Mutating a nanobody against a Mucilaginibacter gamma-glutamylcyclotransferase family protein

The target is a gamma-glutamylcyclotransferase family protein from Mucilaginibacter, or possibly one domain of it: MEYLFAYGTLLKHFENEVLKPLEDFLTFTGKGLLKGELYDLGEYPALIKAKELSQTVAGEVYSIDSNANHVLAALDEYEGAEYSRQQQWVRLHNGKEVRCWVYVYQYTPGPNHIKIIDGDYLAYIRNKVDNG

The starting nanobody, numbered sequentially along its chain, is: EVQLVESGGGTVQPGGSLRLSCEVSGTSIFIATAGWDRQAPGKQRELVATIDIIGSTKYADSVKGRFAISRDKDKNTVYLEMNNLKPEDTAVYYCDVVWPESRRGTTERSWGQGTQVTVSS

Predicted complex (target, then binder):
Amino acid sequence: MEYLFAYGTLLKHFENEVLKPLEDFLTFTGKGLLKGELYDLGEYPALIKAKELSQTVAGEVYSIDSNANHVLAALDEYEGAEYSRQQQWVRLHNGKEVRCWVYVYQYTPGPNHIKIIDGDYLAYIRNKVDNG
Amino acid sequence: EVQLVESGGGTVQPGGSLRLSCEVSGTSIFIATAGWDRQAPGKQRELVATIDIIGSTKYADSVKGRFAISRDKDKNTVYLEMNNLKPEDTAVYYCDVVWPESRRGTTERSWGQGTQVTVSS
């Protein structure tokens, strides 16, 4: 059983008509946290490995059905070369830990990129749209 | 910028075969829904075949069993293999590509200029 941790634009885009075929192969398992830091790159977020163990990123865990290789290949194309797919442990809100695929930004965020202190991209974007 | 270059059209006798190609630059066809439309003289443009990002295909009833859509990652090219061609397949065929604009989830769409397929008795 393969699992995916989604923390950024993918959370909003299962409704995208091009990406919609992916939802047939994904089953929501729960909300969870992983250790990491989250940055706003302007158009999309970057997750990087946490330098401090107390920092977490909020997201959703999905199980990937029998077409896992095809789903992951499509996601690799969607995320692009700026991200690498890595295995990381995620703690679900029910307390269980699941090893998930997660897309990690390969570069260091620049000085103009905003750290998302709470590690919650959807909450961040909601406040950004409301205040903008 | 995204560019589509169609080729492979021509004149063929009934029962013949053709392979259409659509070379795409500026985006990966593996993050896109790609396909072929056609328009015969005096008729509305119709969908012929599509292939989505998972590789699932869909065909118009009129071409099922005769046409096959495929992709080549190395060439970033979409193909339409057309077999057992009939006079009613005569049309201009258009490559049709829909992709997400970046990671923001907005979509873009492009059609090629078309390639003529003529099936003459």
């Amino acid at each position: 059983m393969e699992y995916l941790f989604a923390y950024g634009t993918l959370l909003k885009h299962f409704e995208n008509e091009v990406l919609k075929p992916l939802e047939d192969f994904l089953t929501f398992t729960g909300k969870g946290l992983l250790k990491g830091e989250l940055y706003d790159l302007g158009e999309y977020p970057a997750l990087i490995k946490a330098k401090e163990l107390s920092q977490t990123v909020a997201g959703e865990v999905y199980s990937i059905d029998s077409n896992a290789n095809h789903v992951l290949a499509a996601l690799d194309e969607y995320e692009g070369a700026e991200y690498s797919r890595q295995q990381q442990w995620v703690r679900l809100h029910n307390g269980k830990e699941v090893r998930c695929w997660v897309y990690v930004y390969q570069y260091t965020p620049g000085p103009n990129h905003i750290k998302i202190i709470d590690g919650d991209y959807l909450a961040y974007i909601r406040n950004k749209v409301d205040n903008g | 910028e995204v560019q589509l270059v169609e080729s492979g059209g021509g004149t063929v006798q009934p029962g013949g075969s053709l392979r259409l190609s659509c070379e795409v630059s500026g985006t990966s066809i593996f993050i896109a829904t790609a396909g072929w439309d056609r328009q015969a003289p005096g008729k509305q443009r119709e969908l012929v075949a599509t292939i989505d990002i998972i590789g699932s295909t869909k065909y118009a009833d009129s071409v099922k069993g005769r046409f096959a859509i495929s992709r080549d990652k190395d060439k970033n090219t979409v193909y339409l293999e057309m077999n057992n061609l009939k006079p009613e397949d005569t049309a201009v065929y258009y490559c049709d590509v829909v992709w997400p604009e970046s990671r923001r989830g907005t979509t873009e769409r492009s059609w090629g200029q078309g390639t003529q397929v003529t099936v003459s008795s």

All the structures and outcomes here are computed predictions, and none has been measured in a lab.

The first candidate has phenylalanine in place of Arg103 and arginine in place of Gly105, both in the nanobody's CDR3, and it comes out behind in the prediction. Arg103 lies against the target's Tyr44 and Tyr78 and hydrogen bonds to the Glu79 backbone, while Gly105 only grazes the target's Asn16. The mutant cannot be placed reliably, so neither mutation can be singled out. The starting design remains the template, the best design so far on which each candidate is built.

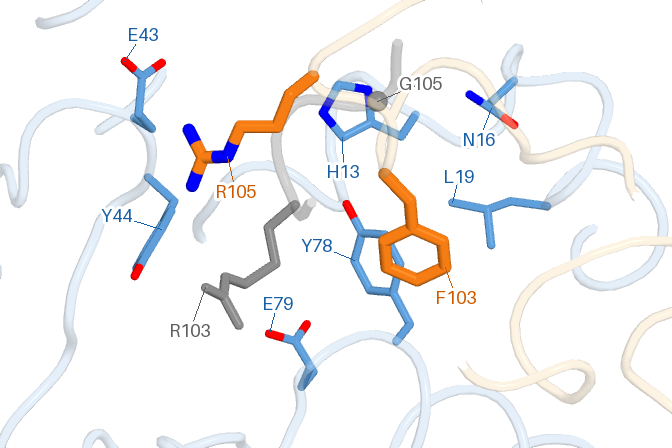
Phe103 and Arg105 laid onto the earlier pose near the target's Asn16, Tyr44, Tyr78 and Glu79, with old side chains gray, new ones orange and target residues blue. Only one of the repeated predictions is pictured each time, with dashes for its possible hydrogen bonds; the text counts only contacts that most of the models share.

Methionine in place of Ile31, in CDR1, also finishes behind. The isoleucine rests on Glu77 and Tyr78 in a target helix, and with methionine no trustworthy binding pose emerges. Both are hydrophobic, so the compact, branched shape of isoleucine may be what suits this spot.

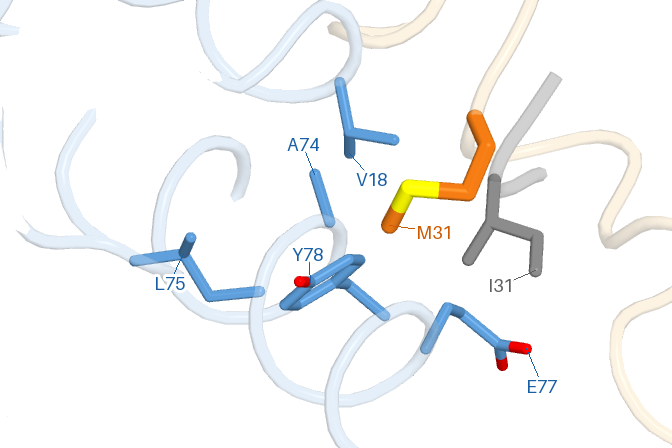
Methionine in place of Ile31, with the target's Ala74, Glu77 and Tyr78.

With lysine in place of Arg103 and glycine in place of Arg104, the candidate comes out ahead. Lys103 keeps the packing on the target's Tyr44 and Tyr78 and the hydrogen bond to the Glu79 backbone, adds packing on Thr9 and Glu79, and forms a salt bridge with that glutamate. Gly104 gives up arginine's salt bridge to the target's Glu43, but its backbone hydrogen bonds to His13 and Tyr78. Glycine's flexibility may help the loop settle, although the credit belongs to the pair. Both mutations enter the template.

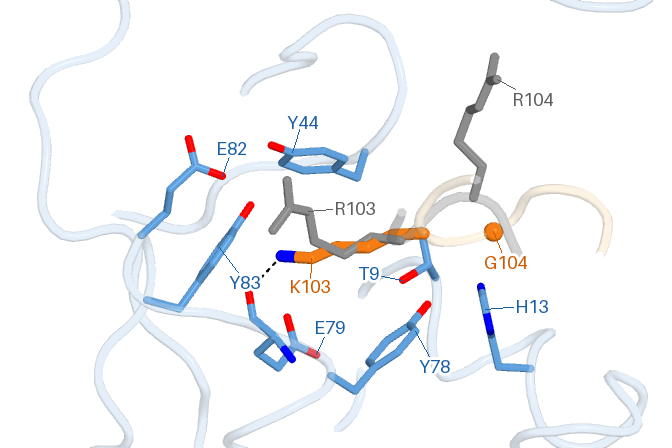
Lys103 and Gly104 with the target's Thr9, His13, Tyr44, Tyr78 and Glu79.

Phenylalanine in place of Pro100, in CDR3, moves the prediction ahead again. Proline touches the target's Val18 and Tyr78, and the aromatic ring keeps both while reaching Asn16 and Leu19. It probably covers this largely hydrophobic patch more fully. Phe100 is carried forward.

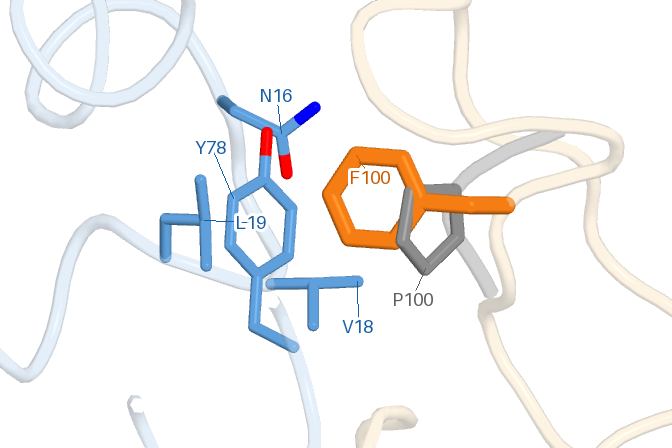
Phenylalanine in place of Pro100, with the target's Asn16, Val18, Leu19 and Tyr78.

The next candidate, with tyrosine in place of Phe100 and alanine in place of Ser102, falls behind. Tyr100 still meets the target's Val18 and Tyr78 but loses Asn16 and Leu19, and Ala102 cannot make serine's hydrogen bond to Glu43. The nanobody's Ile31 also slips off Tyr78. The extra hydroxyl at 100 may fit the patch poorly, but either mutation could be responsible.

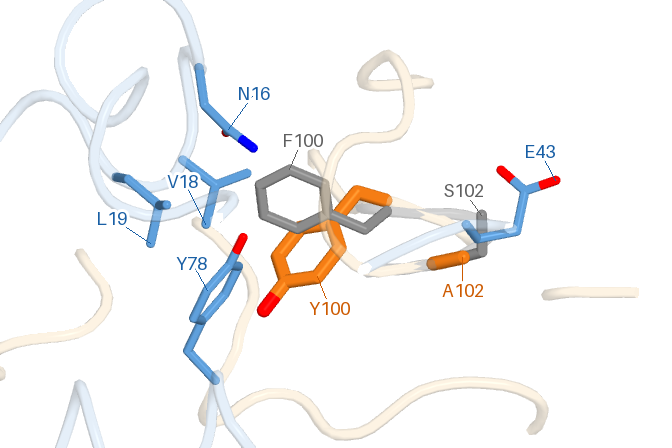
Tyr100 and Ala102 with the target's Asn16, Val18, Leu19, Glu43 and Tyr78.

Lysine in place of Ser28 and leucine in place of Thr33, both in CDR1, leave the candidate far behind. The old residues only brush the target's Glu77 and Val18, respectively, and the new ones find no lasting partner. Elsewhere the interface shifts: the nanobody's Ile31 leaves Glu77 and Tyr78, and its Ile53 leaves Val18. Its Phe30 picks up Tyr78, its Phe100 reaches His13 and its Arg71 forms a salt bridge with Glu77, but these apparently do not compensate.

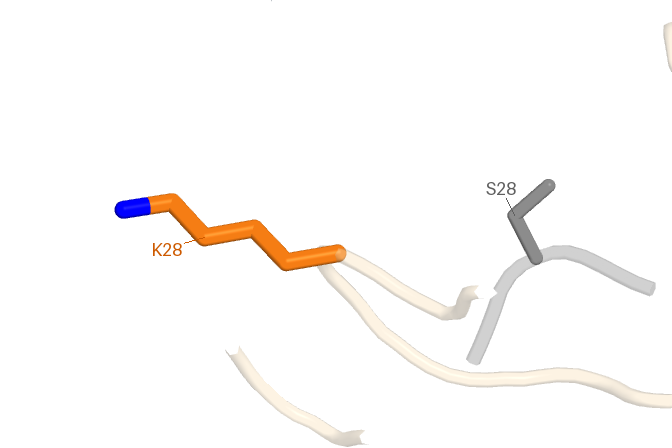
Lysine in place of Ser28, with the old binder laid onto the new pose and no target residue near enough to draw.

Threonine in place of Ser56, in CDR2, together with glycine in place of Ser102 comes out about level. Ser56 hardly reaches the target's Phe25, and threonine makes no stable contact. Gly102 drops the hydrogen bond to Glu43, while the nanobody's Lys103 gains packing on the target's Tyr83. That hydrogen bond therefore looks dispensable, at least in this combination. The template is unchanged.

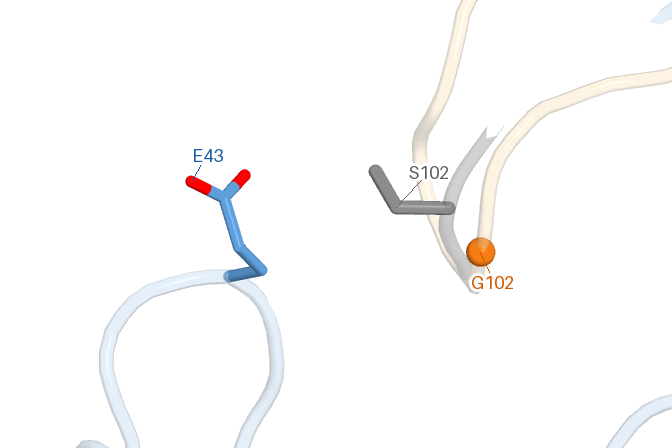
Glycine in place of Ser102, with the target's Glu43.

Tryptophan in place of Ile54, in CDR2, lands far behind in the prediction. Isoleucine sits on the target's helical Pro21, Leu22 and Phe25. Tryptophan keeps these, extends to Val71, Ala74 and Leu75, and makes a backbone hydrogen bond with His70. However, the neighboring nanobody residue Ile53 loses its hold on Leu19, Leu22 and Ala74. The likely explanation is that the big ring crowds out its neighbor, so a residue can gain contacts while the design suffers.

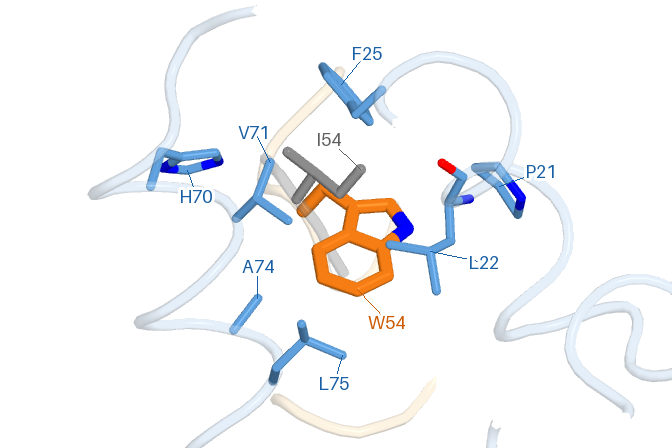
Tryptophan in place of Ile54, with the target's Pro21, Leu22, Phe25, His70, Val71, Ala74 and Leu75.

Tyrosine in place of Ser56 and tyrosine in place of Trp99, in CDR3, make no real difference. Tyr56 finds nothing steady to touch, and Tyr99 skims the target's Val18 just as tryptophan does. The nanobody's Lys103 loses its packing on Tyr78 without an evident cost. Both mutated positions seem peripheral, and neither mutation is kept.

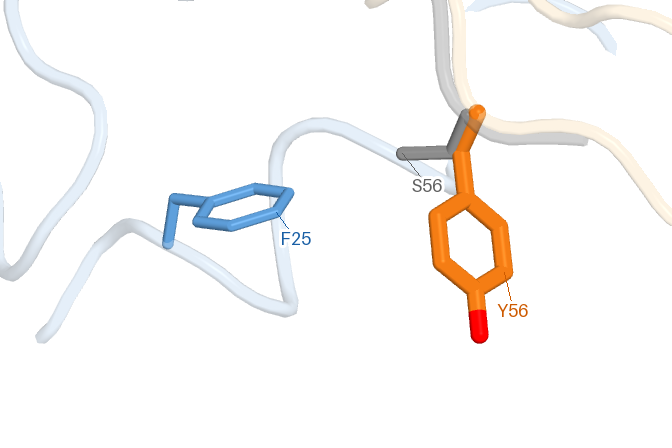
Tyrosine in place of Ser56, with the target's Phe25.

A candidate with glutamate in place of Ser102 and phenylalanine in place of Gly104 trails by a wide margin. In the template, Ser102 hydrogen bonds to the target's Glu43, and Gly104 now only lightly touches Thr9 and Tyr78. The mutant has no dependable pose to inspect. Repulsion between the glutamates is plausible, as is a loop less able to settle without glycine, but the two cannot be separated.

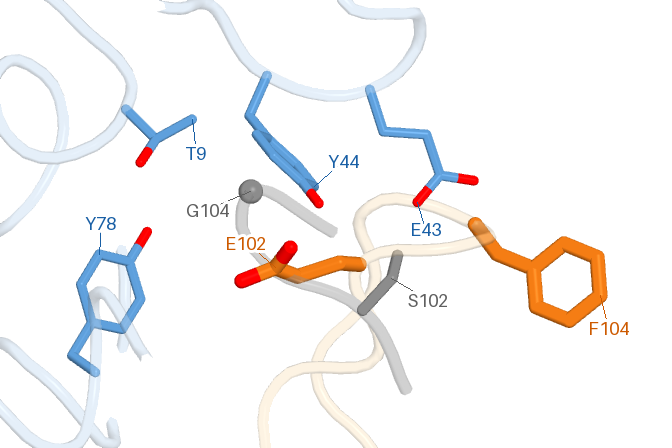
Glu102 and Phe104 laid onto the earlier pose, with the target's Thr9, Glu43, Tyr44 and Tyr78.

Threonine in place of Ser28 plus phenylalanine in place of Lys103 ends up far behind too, again without a convincing pose. Ser28 has only a marginal contact with the target's Glu77, whereas Lys103 packs against Tyr44 and Tyr78 and pairs with Glu79. Phenylalanine can supply neither the charge nor a side-chain hydrogen bond, which makes it the likelier cause, though it is never tested alone.

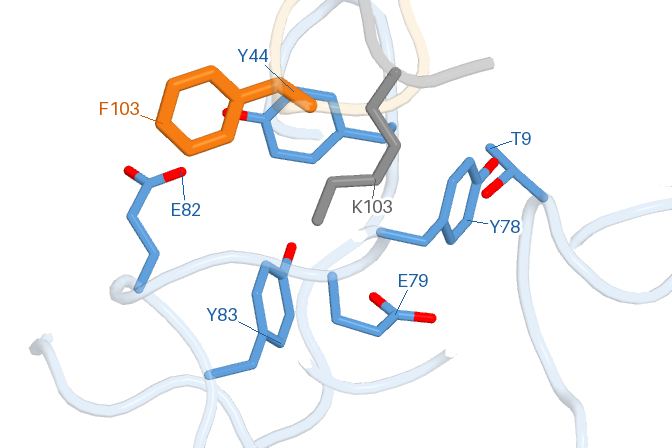
Phenylalanine in place of Lys103, laid onto the earlier pose, with the target's Tyr44, Tyr78 and Glu79.

Isoleucine in place of Asp52, in CDR2, leaves the prediction essentially where it was. Either side chain rests on the target's Pro21, which suggests that this contact needs neither a charge nor extra hydrophobicity. The template keeps aspartate.

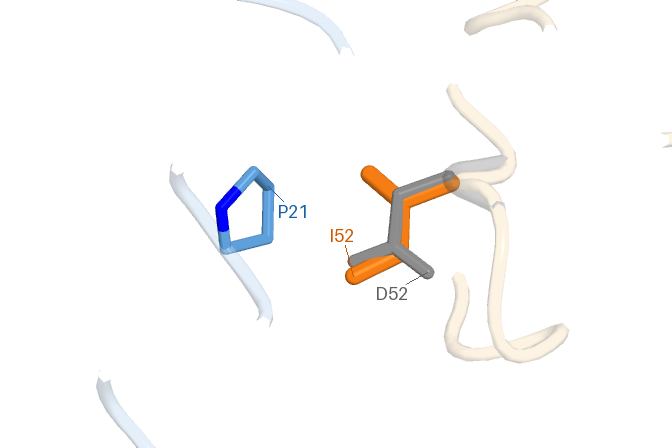
Isoleucine in place of Asp52, with the target's Pro21.

Proline in place of Phe100 and glycine in place of Lys103 put the candidate far behind. The mutations remove the ring covering the target's Val18 and Leu19 and the charge facing Glu79, and the complex can no longer be modelled with confidence. An earlier template holds a pose with Pro100 and differs from this candidate only in having Lys103, so the lysine side chain appears important for anchoring the loop.

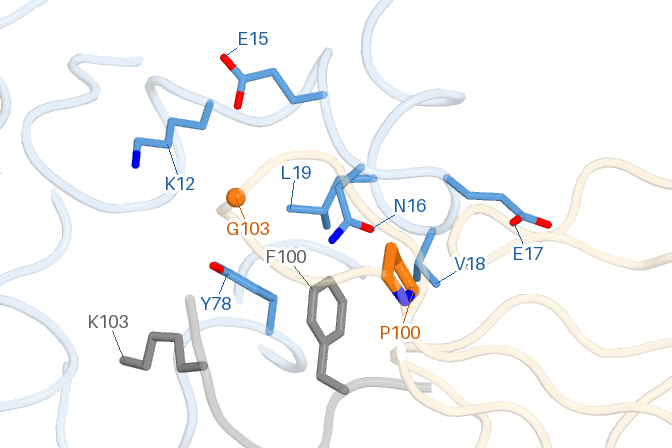
Pro100 and Gly103 laid onto the earlier pose, with the target's Asn16, Val18, Leu19 and Tyr78.

With leucine in place of Ile54 and histidine in place of Ser102, the candidate pulls ahead. Leu54 retains the target's Pro21, Leu22 and Phe25 and also reaches His70 and Val71. His102 preserves the hydrogen bond to Glu43 and packs against it as well, while the nanobody's Ile31 loses Tyr78. Leucine may fit the hydrophobic patch without tryptophan's crowding, but the gain cannot be assigned to one mutation. Both join the template.

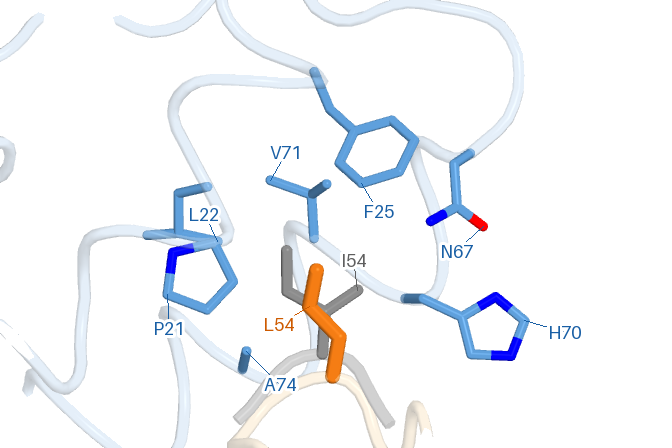
Leucine in place of Ile54, with the target's Pro21, Leu22, Phe25, His70 and Val71.

Proline in place of Val98, in CDR3, comes out far behind. Valine packs on the target's Glu17 and Val18, and the mutant yields no credible pose. Proline restricts the backbone and lacks an amide hydrogen, so it may distort the base of the loop that carries Phe100 and Lys103.

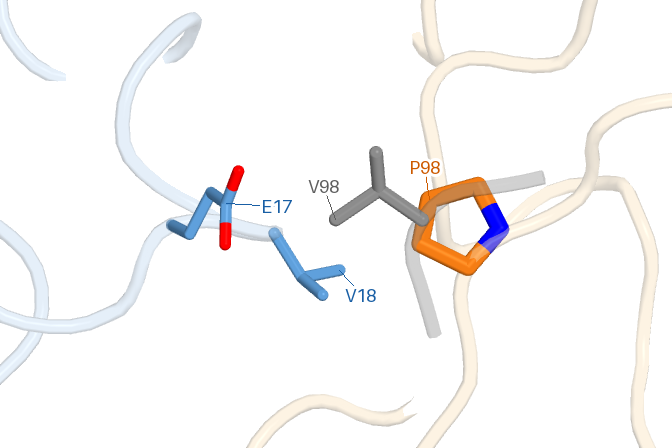
Proline in place of Val98, with the target's Glu17 and Val18.

The best design overall carries Leu54, Phe100, His102, Lys103 and Gly104. It comes out far ahead of the start in the prediction, with moderate confidence in the modelled interface. Its sequence is: EVQLVESGGGTVQPGGSLRLSCEVSGTSIFIATAGWDRQAPGKQRELVATIDILGSTKYADSVKGRFAISRDKDKNTVYLEMNNLKPEDTAVYYCDVVWFEHKGGTTERSWGQGTQVTVSS

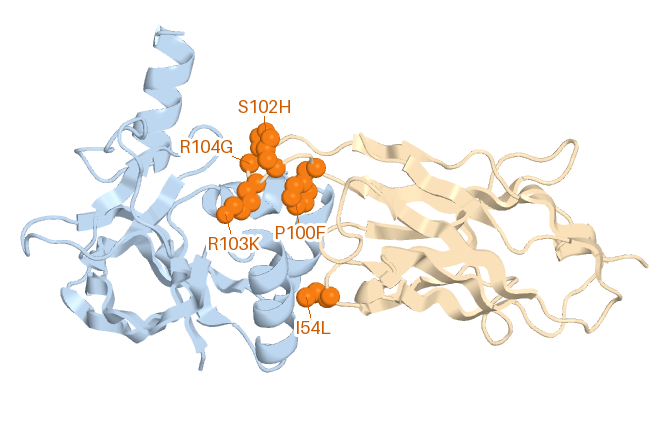
The final complex, with the target pale blue, the nanobody pale orange and the side chains that differ from the start as orange spheres.

Against this target, the predictions favor well-fitted hydrophobic side chains on its helices. That means the nanobody's Ile53 on Val18, Leu19 and Ala74, a medium-sized aliphatic residue at 54 on Pro21, Leu22 and Phe25, Val98 on Glu17 and Val18, and phenylalanine at 100 on Val18 and Tyr78. Phe30 and Ile31 in CDR1 rest on the target's Glu77.

They also favor positive or hydrogen-bonding partners for the target's glutamates, above all Lys103 at Glu79, with glycine next to it at 104. In the final model, the nanobody's His102 meets Glu43, its framework Lys73 pairs with Glu77, and its Arg109 pairs with Glu17. Nanobody positions 52, 56 and 99 look tolerant of the mutations tried. The predictions argue against methionine at 31, tryptophan at 54, proline at 98 and losing the positive side chain at 103. Larger residues at 28 and 33, and glutamate at 102 with phenylalanine at 104, are disfavored as pairs.